Engineer: The target is a thermonuclease family protein from an unclassified Sphingomonas, possibly just one domain of it: MSIDIRLFGADAFEKRQMCRTTSGCWPCGKAAQDYASKLLKAKPATIRLTGKQSYGRPIGTVDVGGQDLGEMMIAAGLAVPATSYLKGDPARAQRYVAAYETAQRRQLGAHAGYFVDPAKWRHGERLSCERRSSRE

The starting design is an 85-residue minibinder: SDDIVSKVVALILFTAIAMNGGKPGTIVIIDFAKLFGSKEEKIKELKKLLKDYREKIKKIPESNKKEAEKLLKQGEKELKKLEKQ

Here is the predicted structure of the unmutated complex.
Amino acid sequence: MSIDIRLFGADAFEKRQMCRTTSGCWPCGKAAQDYASKLLKAKPATIRLTGKQSYGRPIGTVDVGGQDLGEMMIAAGLAVPATSYLKGDPARAQRYVAAYETAQRRQLGAHAGYFVDPAKWRHGERLSCERRSSRE
Amino acid sequence: SDDIVSKVVALILFTAIAMNGGKPGTIVIIDFAKLFGSKEEKIKELKKLLKDYREKIKKIPESNKKEAEKLLKQGEKELKKLEKQ
């Protein structure tokens, strides 16, 4: 299940994107969607729209129960900060970078191994384990 | 796909943006728990949302109405599919 909103300043793994560990590819894109769905089910979401779009999807922040969904996903290792978009919001940039560094240190989600940046993945870059799987 | 929640959220966001003239800072509150509930809870909530947004579409700029109506019909189509399952 996907939510038709592009998160402001946070770039989650794409629906079909895989990440790699020592045991092979795992579906980090699906995990990102499942985690977001779990959080969204907990309390009403407050969505604040920027008025801009990315690939036809509106861009906004999402708050669930006083928690920033983008920050929570980065902290889980299921999204990366898109800091180029956060130059006008330094407090949010600081939170997202801190969440990213914590997820790295704790090896959470995708940080247990290797992954392609979601932006590069959208432009066709793939892990070798993804290419071998698609040939089967 | 059968992602009816995604289609209804698209309707809600498009309509809210259109009602606010495309300005930054449009705020929308969505209770996803009702949209992810049992089949019966989901149908009940979706019926309420689609009825409400049919009325809201009347208030948006004319240039936006065709797209909003398209999204509404997509949501209604998915709701009918869900009712048959």

Where do they meet?

Analyst: The binder's strand pairs with a target strand, making backbone hydrogen bonds to target Ala45, Ile47 and Leu49. The binder's first helix lays Leu13 against target Ile5, Ile47 and Pro58. From its second helix, Phe32 rests on target Leu40 and Ala45, and Phe36 on target Met1 and Lys41. All structures and changes in binding here come from computation, with nothing measured in a lab.

Engineer: Each design is compared with the best so far, the incumbent. What does G25F+V28I+F32H do to the starting binder?

Analyst: The modelled interaction gets much weaker, and no reliable pose emerges. Binder Gly25 and Val28 normally bond to the target's backbone, and Phe32 covers a hydrophobic patch. Replacing glycine could strain the strand, and histidine is more polar than phenylalanine, but the three substitutions cannot be judged separately.

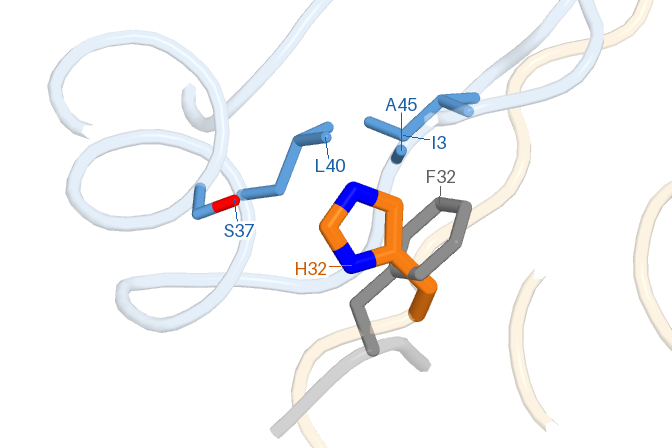
F32H, overlaid on the earlier design's pose near target Ile3, Leu40 and Ala45, with the old side chain gray, the new one orange and target residues blue. Each close-up shows one of several predicted models, with close polar atoms joined by dashes; the description keeps to bonds found in a majority of the models.

Engineer: What about L13I, in the first helix?

Analyst: Predicted binding is about the same, so leucine stays. Isoleucine still touches target Ile5 and Pro58 and trades Ile47 for Leu49. This nonpolar surface apparently accepts either shape.

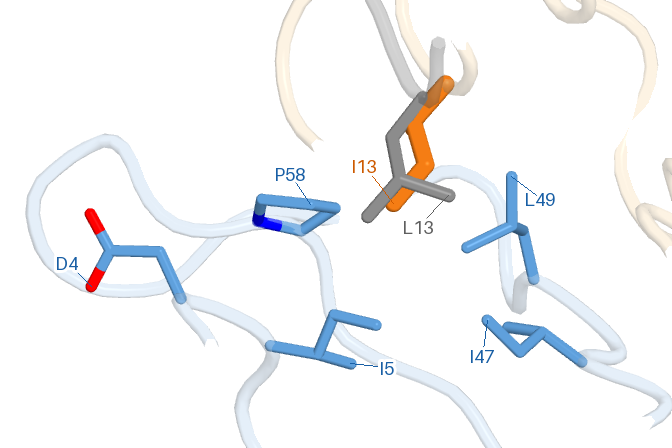
L13I beside target Ile5, Ile47, Leu49 and Pro58.

Engineer: And A10R, a turn earlier in that helix?

Analyst: The modelled interaction gets stronger, making this design the incumbent. Alanine only grazes target Asp4, whereas arginine forms a salt bridge with it. The new positive charge also lies near target Arg57, but the attraction seems to outweigh that repulsion.

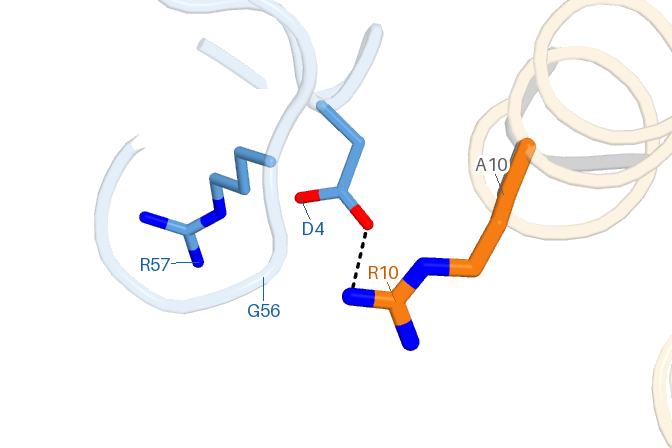
A10R with target Asp4, Gly56 and Arg57.

Engineer: How does I30R fare, in the strand?

Analyst: It leaves the modelled interaction far weaker, with no dependable placement of the binder. Binder Ile30 bonds to the backbone of target Ala45 and leans on target Ile47. A charged side chain there probably spoils the hydrophobic packing that supports the paired strands.

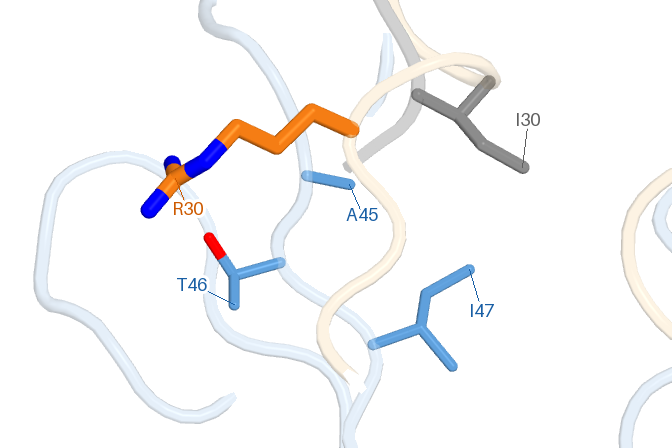
I30R superimposed on the earlier design's pose, beside target Ala45, Thr46 and Ile47.

Engineer: What comes of F36M+K77E+E83K?

Analyst: Predicted binding strengthens, and all three join Arg10 in the new incumbent. Binder Phe36 rests on target Lys41 in the preceding design, while flexible Met36 reaches both Lys41 and Met1. The two charge reversals lie in the fourth helix and make no lasting target contact. Methionine is the visible change at the interface, but the gain belongs to the group, since the others could act indirectly.

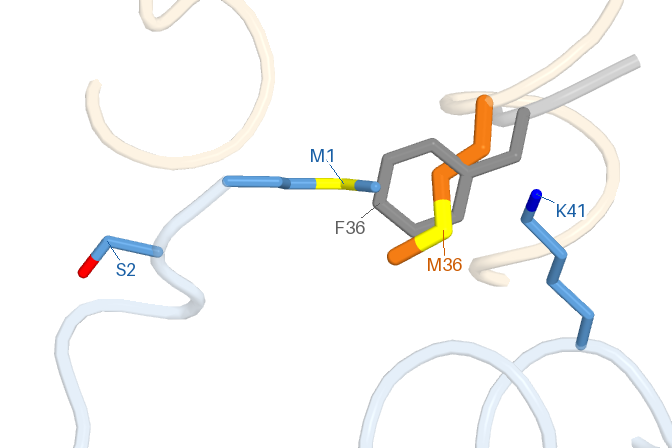
F36M near target Met1, Ser2 and Lys41.

Engineer: Next is V9W+I30L+A33Q.

Analyst: The modelled interaction weakens sharply. Binder Trp9 keeps valine's contacts with target Ile3 and Ile5 and adds Ile47. Leu30 preserves isoleucine's contacts, and position 33 shifts from target Lys41 to Ala42. Despite gains elsewhere, including a salt bridge from binder Asp2 to target Lys41, binder Phe32 loses target Ile3, Leu40 and Ala45. The added bulk may displace it, though no single substitution is isolated.

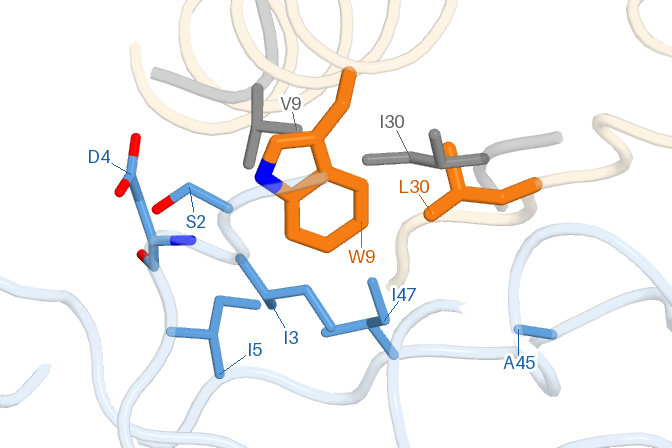
V9W and I30L with target Ile3, Ile5, Ala45 and Ile47.

Engineer: Does D3N, near the binder's amino terminus, change anything?

Analyst: The modelled interaction holds level, and the incumbent stands. Aspartate only brushes target Ser2, and asparagine has no consistent partner, so this charge seems to matter little.

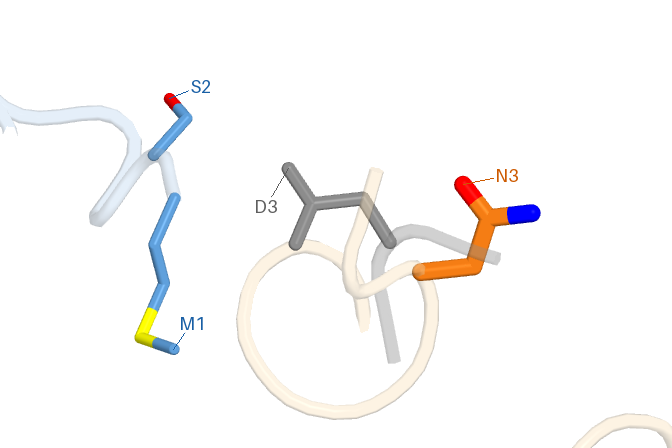
D3N near target Met1 and Ser2.

Engineer: What happens with L13R?

Analyst: Predicted binding becomes much weaker. Binder Arg13 keeps target Pro58, forms a salt bridge with Asp4 and bonds to the backbone of Gly56, but gives up leucine's contact with Ile5. Meanwhile binder Arg10 loses its own bridge to target Asp4, and binder Ile17 leaves target Leu49. The new arginine seems to take over an existing partner at the cost of hydrophobic packing.

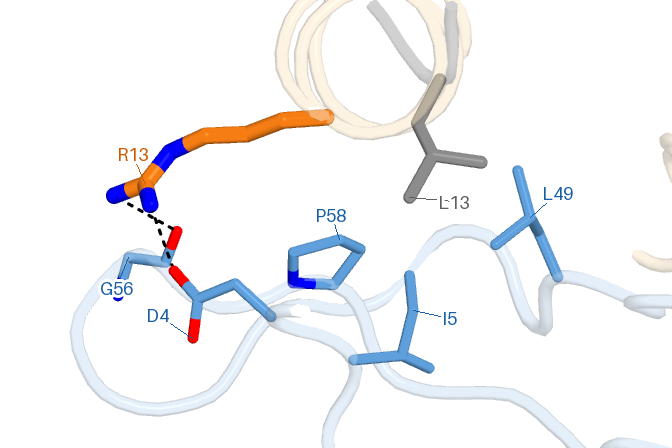
L13R among target Asp4, Ile5, Gly56 and Pro58.

Engineer: And I29L+D31R+F32Q, where the strand leads into the second helix?

Analyst: Together they greatly weaken the modelled interaction. Binder Leu29 only skims target Thr46, which isoleucine packs against, and position 31 stays marginal to target Pro44. Gln32 touches target Leu40 and bonds to its backbone, but lacks phenylalanine's contacts with Ile3, Ala45 and Ile47. The binder's Arg10 salt bridge also goes. Losing the ring is a plausible cause, though the other substitutions may contribute.

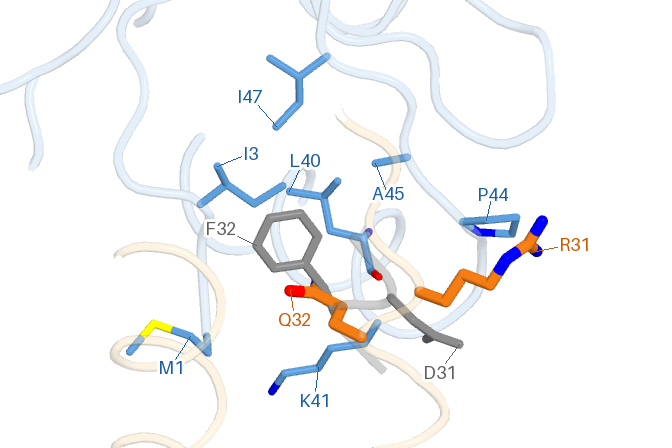
F32Q and D31R with target Ile3, Leu40, Pro44, Ala45 and Ile47.

Engineer: Back in the first helix, what does F14N do?

Analyst: It makes the modelled interaction stronger and is carried forward. Phenylalanine has no persistent target contact, while asparagine hydrogen-bonds to target Gln53 and the backbone of Gly56. Binder Ser6 also gains a bond to the backbone of target Ser2, and binder Arg10 settles against target Pro58. A small amide appears well matched to this polar rim.

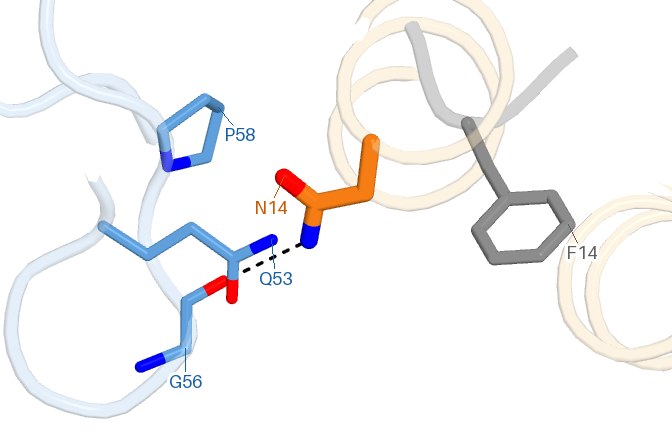
F14N beside target Gln53, Gly56 and Pro58.

Engineer: From that incumbent, how about N14L+T26F+D31M?

Analyst: Predicted binding is far weaker, and the pose is too uncertain to read contacts from. Leucine cannot make the side-chain hydrogen bonds of binder Asn14. The other substitutions put a large ring where Thr26 meets target Leu49 and remove the charge beside target Pro44. Any of them could be responsible.

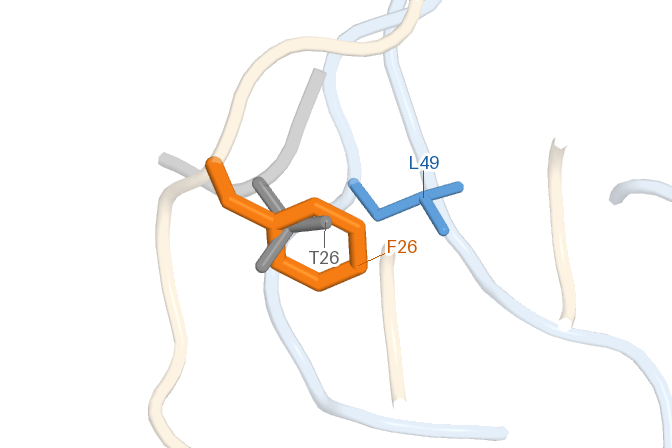
T26F next to target Leu49.

Engineer: What does F32Y give?

Analyst: There is no clear change in the modelled interaction, so phenylalanine remains. Tyrosine keeps target Met1, Leu40, Ala45 and Ile47, although Ile3 drops out and binder Asp31 leaves target Pro44. Retaining the ring seems to preserve enough packing.

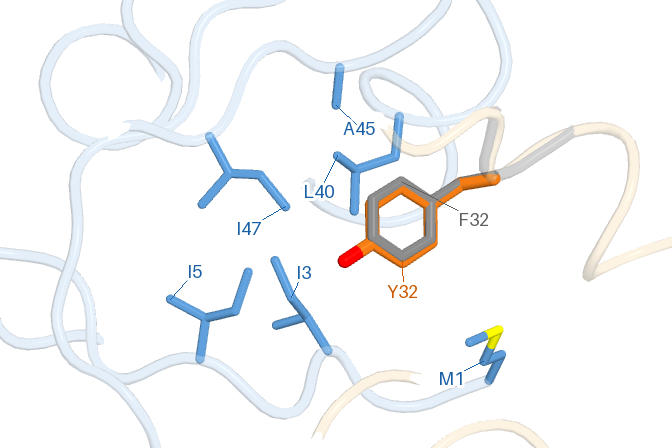
F32Y with target Met1, Ile3, Leu40, Ala45 and Ile47.

Engineer: And P24N, in the loop before the strand?

Analyst: Predicted strength stays roughly where it is, and the incumbent holds. Both residues rest on target Thr50, suggesting that proline's rigidity is dispensable here. Binder Asn14 loses its bond to target Gly56 without an evident penalty.

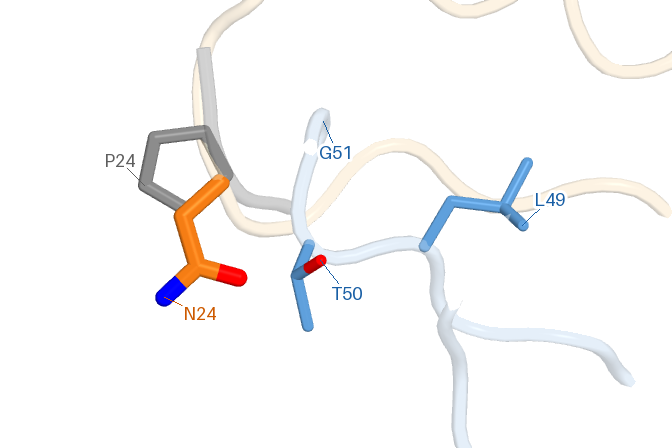
P24N alongside target Leu49, Thr50 and Gly51.

Engineer: Where does L13N leave things?

Analyst: With a much weaker modelled interaction. Binder Leu13 touches target Ile5, Ile47, Leu49 and Pro58, and asparagine retains only Pro58. The binder's Ser6 and Asn14 also lose their bonds to the target's backbone. Taken with isoleucine and arginine, this suggests that position 13 needs a nonpolar side chain, even though an amide suits its neighbor.

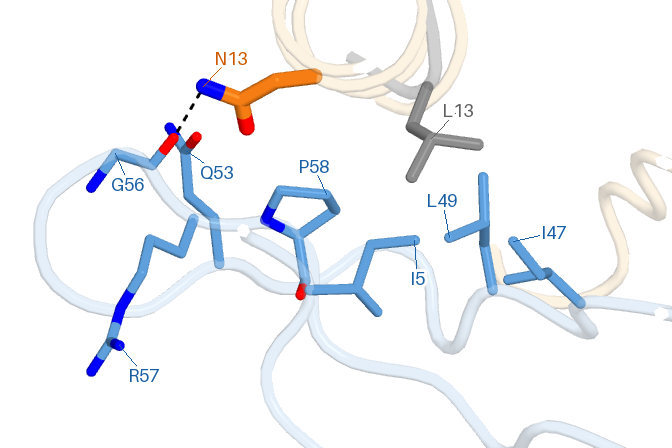
L13N facing target Ile5, Ile47, Leu49 and Pro58.

Engineer: What about D31P, in the loop after the strand?

Analyst: The modelled interaction gets considerably weaker. Proline loses aspartate's contact with target Pro44, but so does the F32Y design at no clear cost. Farther away, binder Asp2 and Val5 leave target Met1, and binder Arg10 stops packing against target Asp4. Proline restricts the backbone and lacks an amide hydrogen, so it may distort the loop and shift the helices.

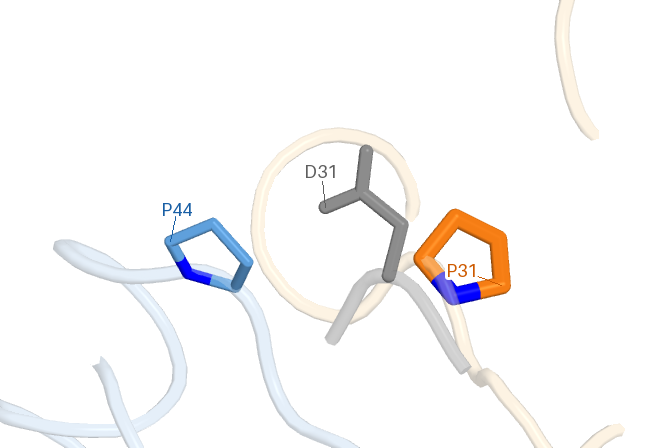
D31P beside target Pro44.

Engineer: How does the strand take V28Q?

Analyst: Predicted binding is essentially unchanged, and valine is kept. Both residues make the backbone hydrogen bond to target Ile47, which probably explains the tolerance. Binder Asn14 gains packing on target Gln53, while binder Asp31 loses target Pro44.

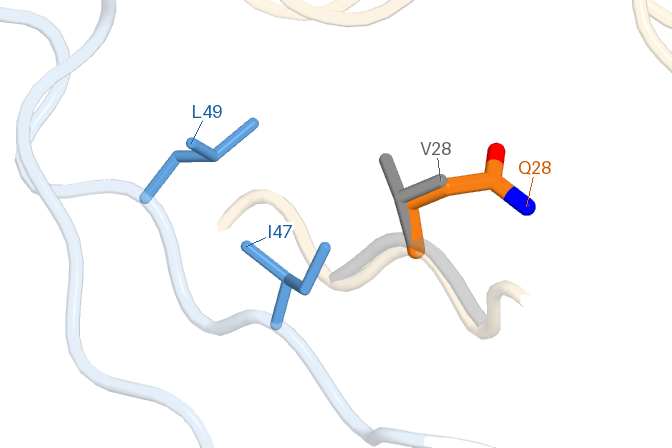
V28Q near target Ile47 and Leu49.

Engineer: What is the effect of R10A+L13F+F32M?

Analyst: A large weakening of the modelled interaction. Binder Ala10 gives up arginine's salt bridge and all its packing, and binder Asn14 loses its bond to target Gln53. Phe13 touches the same four target residues as leucine, while Met32 keeps only target Ile3 and Leu40. The earlier gain from A10R suggests that reversing it accounts for some of the drop, but each substitution's share is unknown.

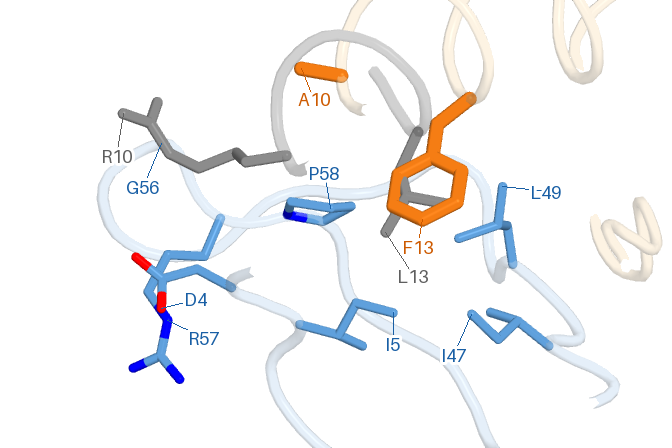
L13F and R10A with target Asp4, Ile5, Ile47, Leu49, Arg57 and Pro58.

Engineer: And T26S, in the strand?

Analyst: The modelled interaction neither gains nor loses appreciably, so threonine stays. Serine keeps both the backbone hydrogen bond and the packing with target Leu49, so threonine's extra methyl group appears unnecessary.

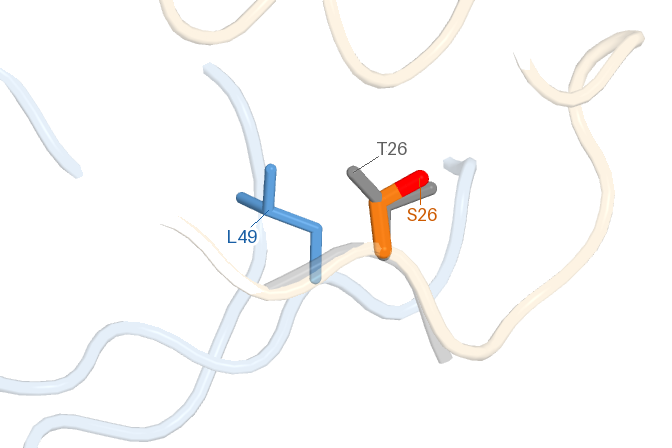
T26S against target Leu49.

Engineer: Which design comes out best overall?

Analyst: The one carrying A10R+F14N+F36M+K77E+E83K. Its modelled interaction is much stronger than the starting design's, and its interface is predicted with confidence. Its sequence is: SDDIVSKVVRLILNTAIAMNGGKPGTIVIIDFAKLMGSKEEKIKELKKLLKDYREKIKKIPESNKKEAEKLLKQGEEELKKLKKQ

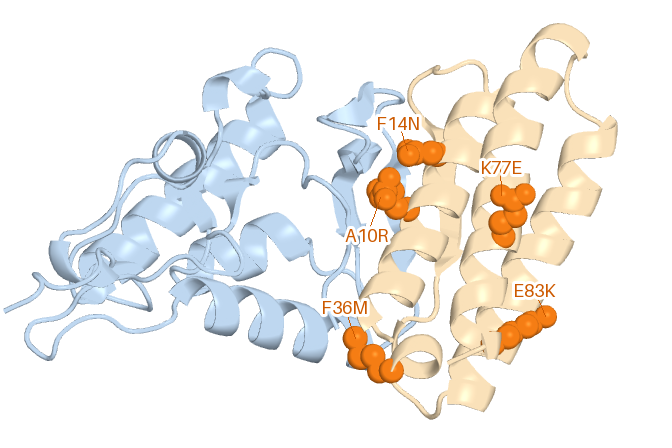
The final complex, with the target pale blue, the binder pale orange and side chains that differ from the start as orange spheres.

Engineer: So what does this target want from a binder?

Analyst: The predictions favor a paired strand flanked by hydrophobic packing, with polar contacts at the rim. Binder positions 25, 26, 28 and 30 supply backbone bonds to target Leu49, Ile47 and Ala45. Position 26 accepts serine and 28 glutamine, but 30 appears to need a nonpolar residue such as isoleucine. Position 13 favors leucine or isoleucine against the patch around target Ile5 and Pro58. Position 32 accepts phenylalanine or tyrosine over target Leu40 and Ala45, and its other replacements, all made in combination, fare poorly.

At the rim, the predictions favor binder Arg10 for target Asp4 and binder Asn14 for target Gln53 and Gly56. Methionine at 36 fits beside target Met1 and Lys41, though its own contribution is unresolved. They disfavor arginine or asparagine at 13, arginine at 30 and proline at 31, and suggest avoiding any new polar contact that costs existing hydrophobic packing.